# Substitutions in a minibinder against a DUF192 protein

The target is a DUF192 domain-containing protein from Actinomycetes.

Target sequence: MRRTASVLAALVLLSGCGAPTSTVTIGEQTFTVEVARTPDAQRAGLSDRDDVPAGTGMLFPFDEPGPREVWMARTRVPLDIAWILDSQLVAVETLPPCELDVVTDCPTYASPGDVDTLLEVPAGALGKVEVGETVQVLTQ

Starting binder sequence: ARVLYLIEFDGNRFSVGVDDDGRPFLLVRIDPDPDEDLDEALDRAERIYERFLERYPEYEEYEVVFQIRFVNGGEPIIYVFVVEREDDQ

Computed backbone of the complex, before any changes:
């Protein structure tokens, strides 16, 4: 009597299929951010949001280094913004909300020169970071 | 914040946007020189805009907004001028 037991090993390859998210680290701060890659997403930014939870925000990668300008029209929450070039923090600003009916009355805010990335997080979150710190972006 | 489309021309920045009604606008930000008063800064803004239109005449139809920003050791003061394109009819 010959009975050979065959062990059938099923190899299940699990593919990670999720919405792209990014983790941004500056100094000891870490944020989980939405990434605004398209022109339409960048023009919308964080407008019309009633809240931006702590530890979250939005990252704006630009195709090339260059001067940039933003405004807070229809942005209901105050934000800290970080201007970034070559993975280094070049400036931090705190921007107040602007809910004016005439949006062209909302002030604009210029980058301090060429930048390749903008990060936006809740106001106060970047209070301890220093210009020149390395900005690490990890896509999940 | 919301990103504006930026045009650099002749050492100045011009921001292109669309307001909530879908109307295009051209925004010219002027940071006055230290000894420049509001009238002088506005005159300079108008000259900068006229030169811009010589290069980019397609923006002649846009609503134009001048933002003149004075920094006085504290909070900035921003004067906003909207230039009407149409004569009274």
């Amino acid at each position: 009597m010959r009975r050979t037991a065959s062990v059938l090993a099923a190899l299940v390859l699990l593919s990670g299929c999720g919405a792209p998210t990014s983790t941004v680290t500056i100094g000891e701060q870490t944020f989980t951010v939405e990434v605004a890659r398209t022109p339409d997403a960048q023009r919308a930014g964080l407008s019309d949001r009633d809240d931006v939870p702590a530890g979250t925000g939005m990252l704006f990668p630009f195709d090339e280094p260059g001067p940039r300008e933003v405004w807070m029209a229809r942005t209901r929450v105050p934000l800290d913004i970080a201007w970034i070039l070559d993975s280094q923090l070049v400036a931090v600003e705190t921007l107040p909300p602007c809910e004016l009916d005439v949006v062209t009355d909302c002030p604009t805010y210029a980058s301090p020169g060429d930048v390749d990335t903008l990060l936006e997080v809740p106001a106060g979150a970047l209070g301890k970071v220093e210009v020149g710190e390395t900005v690490q972006v990890l896509t999940q | 914040a919301r990103v504006l489309y930026l045009i650099e021309f002749d050492g100045n920045r011009f921001s292109v946007g669309v307001d909530d009604d879908g109307r295009p606008f051209l925004l010219v930000r002027i940071d006055p020189d230290p000894d420049e008063d509001l009238d002088e800064a506005l005159d300079r803004a108008e000259r900068i805009y006229e030169r811009f239109l010589e290069r980019y005449p397609e923006y002649e139809e846009y609503e134009v907004v001048f933002q003149i920003r004075f920094v006085n050791g504290g909070e900035p003061i921003i004067y906003v001028f909207v230039v009407e394109r149409e004569d009274d009819q």

All structures and changes in binding described here come from computation, not experiment.

## 1. Arg2→Leu/Val80→Ile

The binder's Arg2, in the N-terminal loop, hydrogen-bonds to the target's backbone at Arg43, Trp71 and Ala73. Its strand residue Val80 rests against target Asp105.

If both substitutions are introduced, the predicted verdict for binding is severe impairment. No reliable pose emerges, so new contacts cannot be read. Leucine lacks arginine's side-chain hydrogen-bond donors, a plausible cause, although Ile80 may contribute.

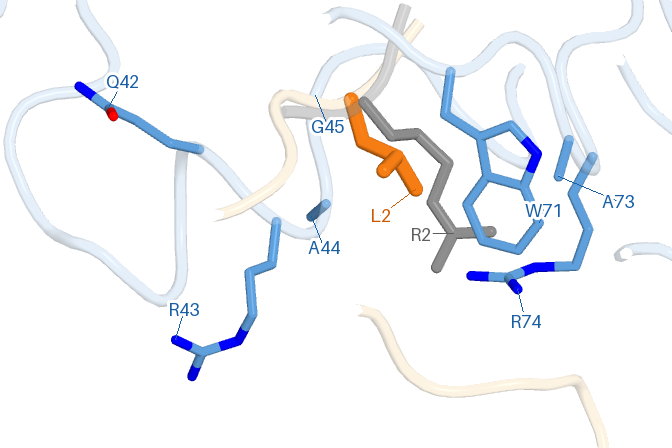
Binder Arg2→Leu near target Arg43, Trp71 and Ala73, with the old side chain gray, the new one orange and target residues blue. Throughout, dashed lines are the polar contacts of just the one model drawn; the text follows the consensus of the predictions, so the two can differ.

## 2. Ala1→Gly/Val80→Tyr

Binder Ala1 touches target Val70 and hydrogen-bonds through its backbone to target Glu120. Binder Val80 meets target Asp105.

There is reason to expect that this pair makes binding weaker. Gly1 keeps the Glu120 bond and trades Val70 for a backbone bond with target Leu46, while Tyr80 only grazes target Pro107. Binder Gln67 and Arg69 lose their hydrogen bonds to the target's backbone, perhaps because the bulky tyrosine shifts that edge of the interface.

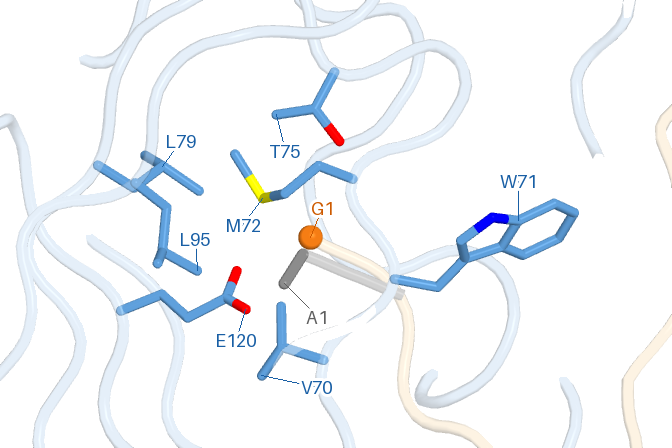
Binder Ala1→Gly near target Val70 and Glu120.

## 3. Val18→Tyr/Gln67→Lys

Both positions lie in binder strands. Val18 has no lasting target contact, while Gln67 hydrogen-bonds to the backbone of target Thr104 and Cys106.

Bearing these substitutions, the binder is predicted to bind more strongly, and this mutant becomes the parent sequence. Tyr18 reaches target Arg43, and aromatic rings generally pair well with arginine. Lys67 preserves the backbone bonds with a charged donor suited to carbonyl oxygens. Binder Arg2 also no longer sits close to the like-charged target Arg74. Any of these could explain the gain.

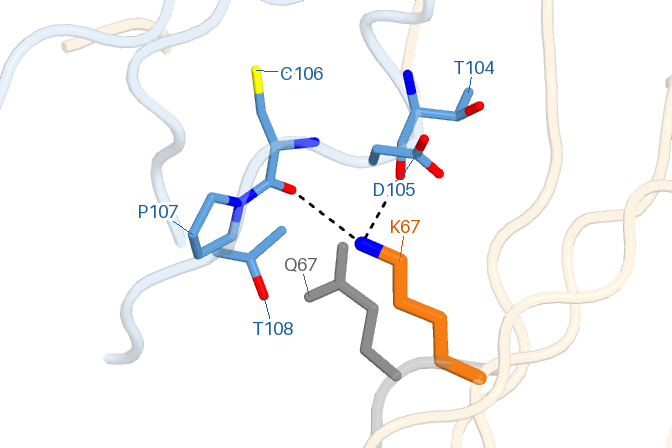
Binder Gln67→Lys near target Thr104 and Cys106.

## 4. Ala1→Ile/Leu27→Phe

Binder Ala1 contacts target Val70 and Glu120, and the strand residue Leu27 just brushes target Thr108.

With both substitutions, the computed verdict is impairment. Yet Ile1 reaches into a hydrophobic pocket that includes target Phe60, Met72, Ile81 and Leu118, and Phe27 meets target Trp71 and Thr104. Binder Asp20 loses target Val103. The extra bulk may crowd the interface, but the added contacts do not themselves explain the decline.

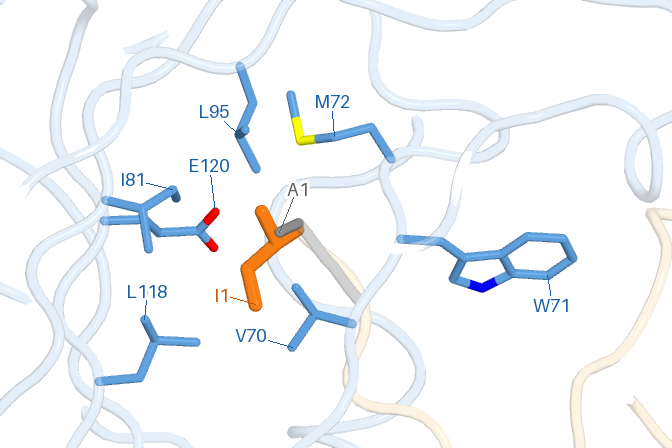
Binder Ala1→Ile near target Val70, Met72, Ile81 and Leu118.

## 5. Arg13→Ala/Tyr18→Ile

These binder residues share a strand, with Arg13 against target Pro67 and Tyr18 against target Arg43.

We can expect this pair to make binding much weaker. Ala13 loses its hold on the target. Ile18 still touches Arg43, but without an aromatic face to offer it. Either loss could be responsible.

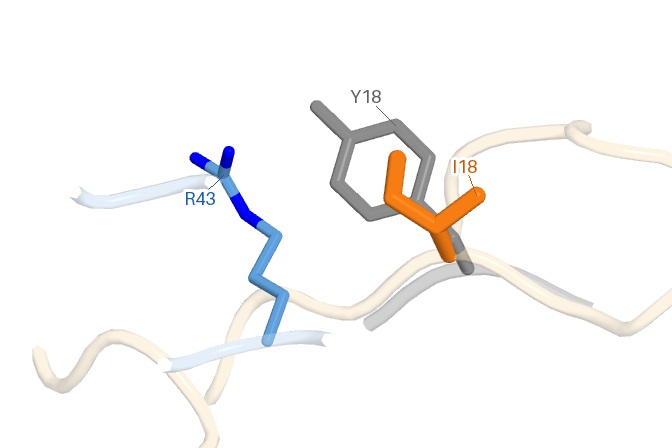
Binder Tyr18→Ile beside target Arg43.

## 6. Tyr18→Phe/Phe25→Met

Binder Tyr18 lies against target Arg43, and Phe25, on the next strand, against target Trp71 and Thr104.

Bearing these substitutions, the binder is predicted to bind far less strongly, and its position on the target becomes uncertain. Flexible methionine may replace the ring beside Trp71 poorly, or the hydroxyl of Tyr18 may matter.

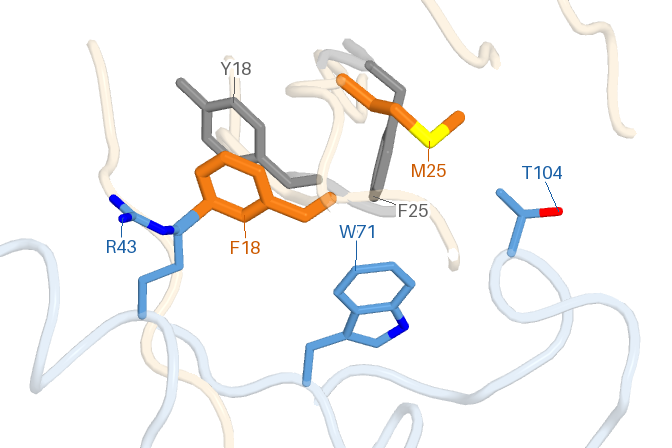
Binder Tyr18→Phe/Phe25→Met with target Arg43, Trp71 and Thr104.

## 7. Val3→Asn/Leu4→His

In the binder's N-terminal loop, Val3 nestles against target Gln42, Phe60 and Phe62, and Leu4 against target Glu69, Trp71 and Thr108. Their backbones bond to those of Gln42 and Glu69, respectively.

If both are replaced, the predicted verdict is severe impairment, with no dependable pose. Polar side chains probably pay to shed water here and gain little from the aromatic surroundings.

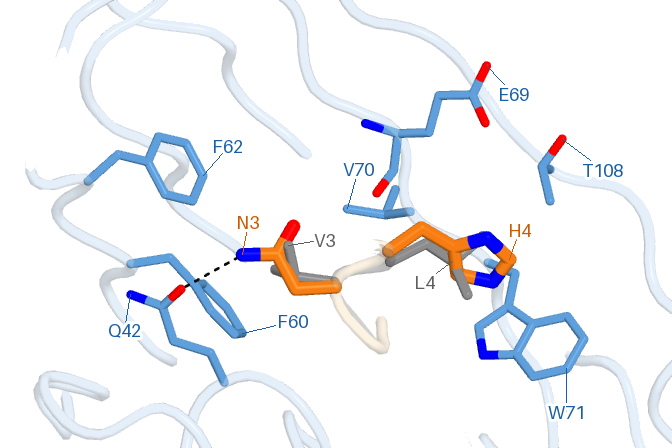
Binder Val3→Asn/Leu4→His near target Phe60, Phe62 and Trp71.

## 8. Leu6→Ile/Asp19→Glu

Binder Leu6, in the first strand, spans target Pro67, Arg68 and Glu69. Binder Asp19, in the second, skims target Val103.

There is reason to expect much weaker binding from this pair. Ile6 retains only Arg68. The longer Glu19 presses against target Val103 and Thr104, and neighboring binder Asp20 loses Val103. A poorer fit at position 6 or an intruding carboxylate could account for the result.

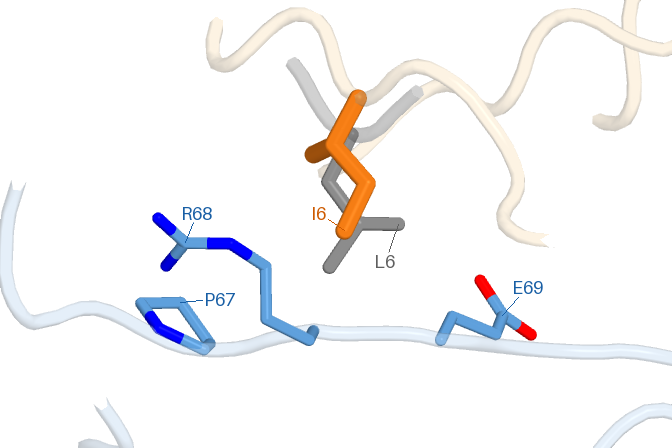
Binder Leu6→Ile near target Pro67, Arg68 and Glu69.

## 9. Arg2→Trp/Lys67→Asn

Both binder side chains donate hydrogen bonds to the target's backbone: Arg2 to Arg43 and Ala73, and Lys67 to Thr104 and Cys106.

Carrying these substitutions, the binder is expected to bind far less strongly and cannot be placed with confidence. Rigid tryptophan is unlikely to reproduce arginine's bonds, and asparagine may be too short to stand in for lysine.

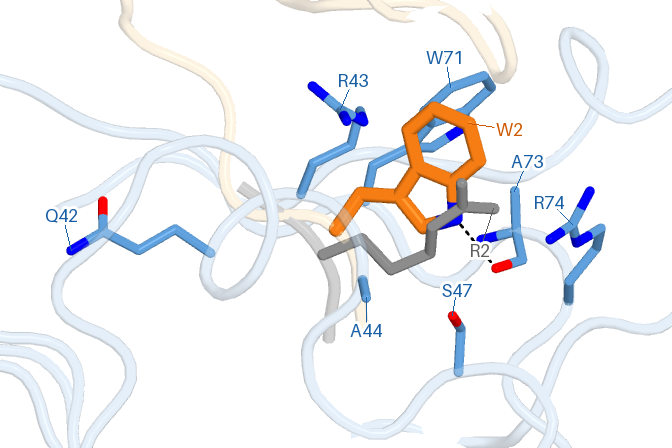
Binder Arg2→Trp near target Arg43, Trp71 and Ala73.

## 10. Arg2→Asn/Tyr18→Asp

Both binder residues engage target Arg43, with Arg2 bonding to its backbone and Tyr18 lying against it.

With this pair, the modelled verdict is severe impairment. Asn2 keeps the bonds to target Trp71 and Ala73, but loses the bond to Arg43 and the contact with target Ser47. Asp18 forms a salt bridge with Arg43, which apparently cannot make up for the missing arginine, the missing ring, or both.

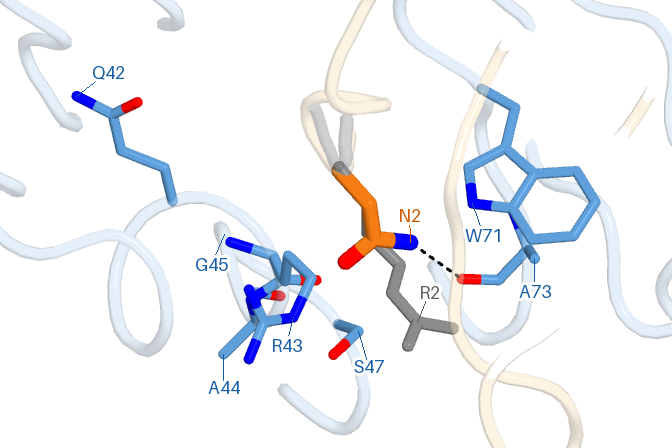
Binder Arg2→Asn near target Arg43, Ser47, Trp71 and Ala73.

## 11. Val3→Leu/Val16→Ser

Binder Val3 touches target Gln42, Phe60 and Phe62, while the strand residue Val16 has no persistent target contact.

There is reason to expect that this pair makes binding stronger, and the mutant becomes the parent sequence. Leu3 keeps Phe62 and the backbone bond with Gln42, exchanging Phe60 for target Arg68. A longer hydrophobic side chain may fit this site better. Ser16 stays off the target, though an indirect contribution remains possible.

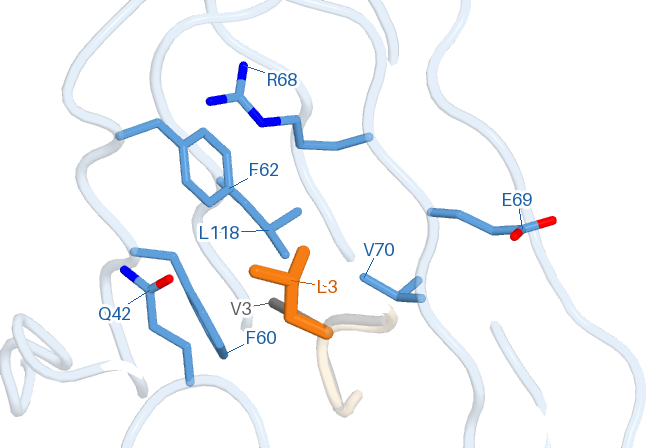
Binder Val3→Leu near target Gln42, Phe60, Phe62 and Arg68.

## 12. Ala1→Gly/Phe66→Tyr

Binder Ala1 still contacts target Val70 and Glu120. The strand residue Phe66 makes no regular contact with the target.

Bearing these substitutions, the binder is predicted to bind with about unchanged strength, so the parent sequence stays. Gly1 again bonds to target Leu46 and Glu120, binder Leu3 picks up target Phe60 and Val70, and Tyr66 remains uninvolved. Glycine thus seems tolerable, which points toward Tyr80 as the problem in mutant 2, although the parent sequences differ.

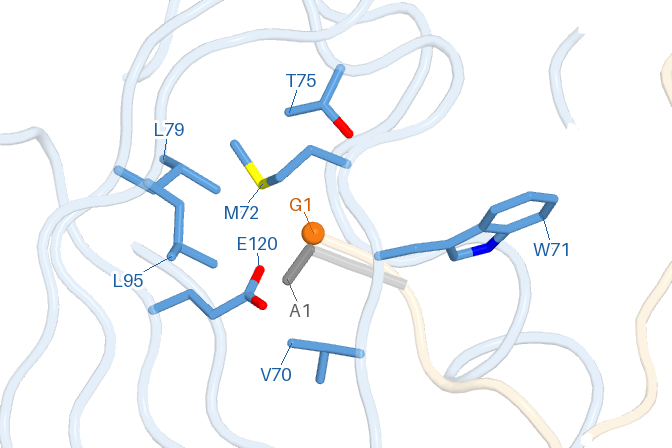
Binder Ala1→Gly beside target Val70, Met72 and Glu120.

## 13. Leu4→Tyr/Arg29→Leu

Binder Leu4 sits against target Glu69, Trp71 and Thr108, and the strand residue Arg29 forms a salt bridge with the same Glu69.

If both substitutions are made, the predicted verdict is severe impairment, and no trustworthy pose is found. Tyrosine may be too large for this site, while leucine at position 29 cannot supply a charge to partner Glu69.

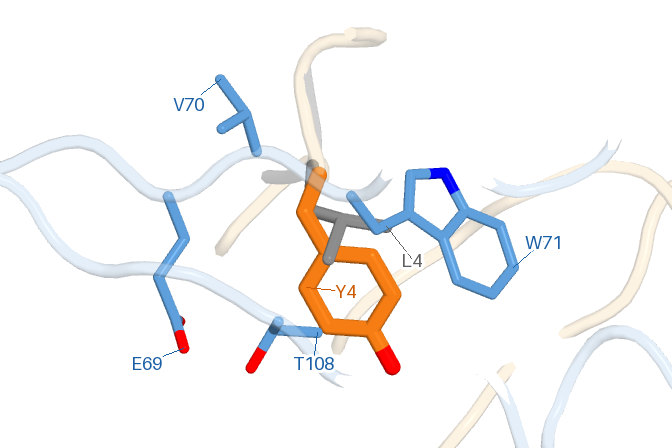
Binder Leu4→Tyr near target Glu69, Trp71 and Thr108.

## 14. Leu6→Val/Glu63→Leu

In the present parent sequence, Leu6 touches target Pro67 and Arg68. The strand residue Glu63 has no steady target partner.

We can expect this pair to make binding stronger, and it is carried into the parent sequence. Val6 also reaches target Glu69, and binder Glu8 regains target Pro67. Valine's smaller size may let the strand settle closer. Branching alone is an unlikely explanation, since the Ile6 mutant fared badly. Leu63 makes no lasting target contact but could act through the binder's fold.

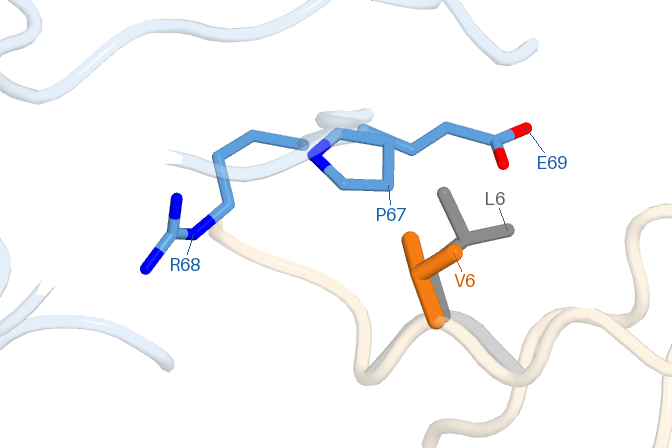
Binder Leu6→Val near target Pro67, Arg68 and Glu69.

## 15. Ala1→Val/Arg29→Lys

Binder Ala1 meets target Val70 and Glu120, and binder Arg29 pairs with target Glu69.

Bearing these substitutions, the binder is predicted to bind less strongly. Val1 extends to target Phe60 and Met72, while Lys29 keeps the salt bridge and adds a hydrogen bond to target Thr108. These contacts do not explain the loss, though the resemblance to the Ile1 mutant suggests that position 1 accommodates bulk poorly.

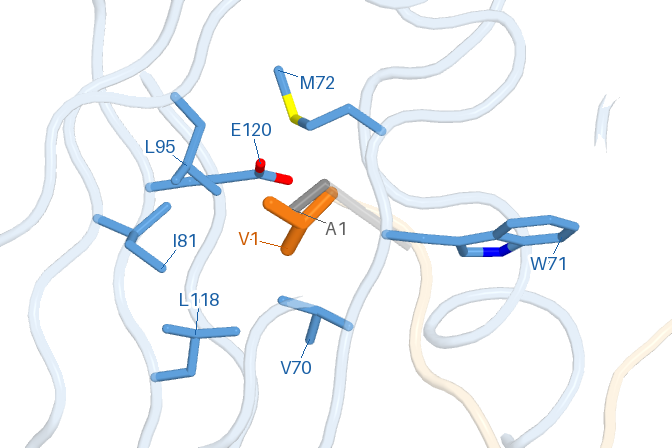
Binder Ala1→Val near target Val70, Met72 and Glu120.

## 16. Phe9→Leu/Ile48→Arg

Neither binder residue, Phe9 in a strand or Ile48 in the helix, keeps contact with the target.

With both replaced, the computed verdict is essentially no change, and the parent sequence is retained. The new side chains also stay off the target, which probably explains why even an added charge matters little.

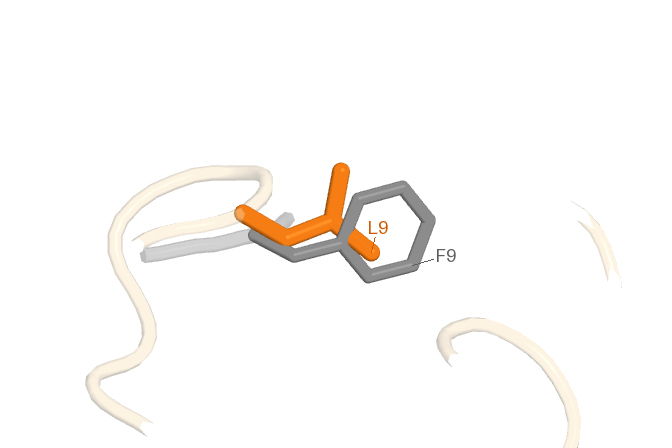
Binder Phe9→Leu, with no target residue near enough to draw.

## 17. Val80→Thr/Val82→Thr

On the same binder strand, Val80 lightly touches target Asp105 and Val82 lightly touches target Thr104.

There is reason to expect that this pair makes binding neither appreciably stronger nor weaker, and it is not kept. Threonine is shaped much like valine, and the contacts remain glancing. Binder Lys67 loses its bond to target Cys106 with little apparent cost.

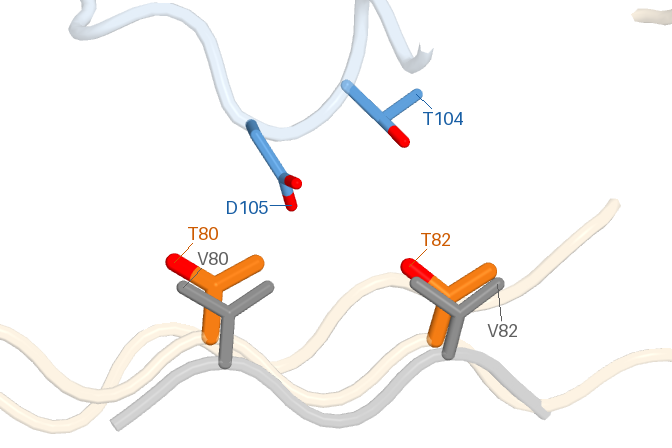
Binder Val80→Thr/Val82→Thr near target Thr104 and Asp105.

## 18. Phe25→Ile/Leu27→Met

Binder Phe25 rests on target Trp71 and Thr104, while Leu27 grazes target Glu69 and Thr108.

Bearing these substitutions, the binder is predicted to bind far less strongly. Ile25 loses Trp71, which Met27 now touches instead, and binder Arg29 loses its salt bridge with Glu69. Together with mutant 6, this suggests that the ring at position 25 is hard to replace, although it is never changed alone.

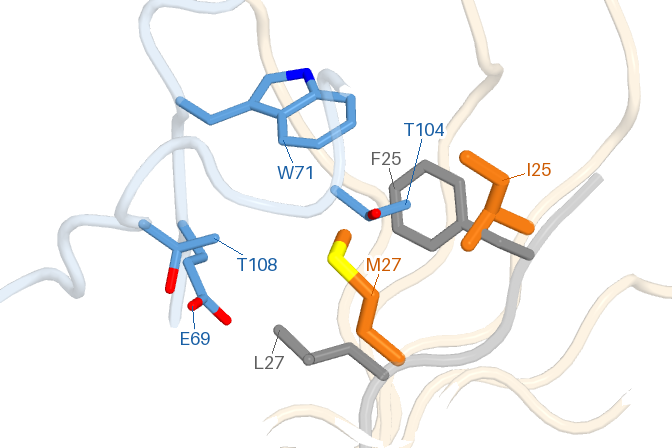
Binder Phe25→Ile/Leu27→Met near target Glu69, Trp71, Thr104 and Thr108.

## The best design and what the target favors

Mutant 14 is the best overall, carrying Val3→Leu/Leu6→Val/Val16→Ser/Val18→Tyr/Glu63→Leu/Gln67→Lys. Its interface is modelled with confidence, and it is predicted to bind far better than the starting binder.

Final binder sequence: ARLLYVIEFDGNRFSSGYDDDGRPFLLVRIDPDPDEDLDEALDRAERIYERFLERYPEYEEYLVVFKIRFVNGGEPIIYVFVVEREDDQ

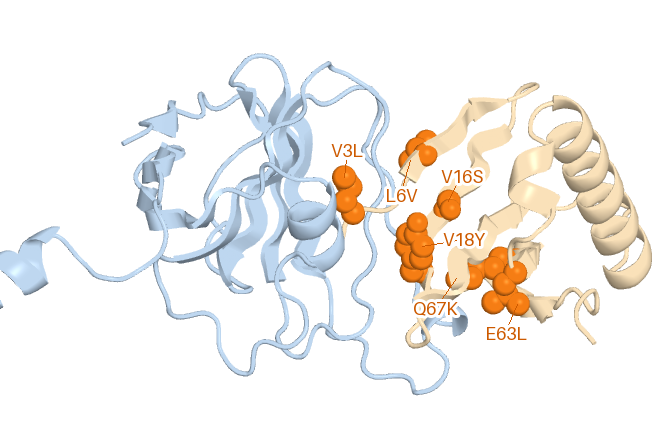
The final complex, with the target pale blue, the binder pale orange and side chains that differ from the start as orange spheres.

Because substitutions come in pairs, the preferences at single positions are inferences. The predictions favor an N-terminal binder loop that hydrogen-bonds along the target's backbone. They favor a small residue at position 1 near target Glu120, arginine at 2 to reach the backbone of target Arg43 and Ala73, and leucines at 3 and 4 against target Phe62 and Trp71, respectively.

On the binder's strands, they favor compact valine at 6 along target Pro67 to Glu69, tyrosine at 18 against target Arg43, and phenylalanine at 25 against target Trp71. Arginine at 29 suits target Glu69, and a long hydrogen-bond donor such as lysine at 67 suits the backbone of target Thr104 and Cys106. Binder Ser15 and Asp20 complete the interface with bonds to target Glu69 and Arg74, but remain untested.

The predictions disfavor replacing binder Arg2, Tyr18 or Phe25, placing polar side chains at 3 and 4, and adding bulk at 1, 4 or 80. Extra contacts alone do not ensure stronger predicted binding.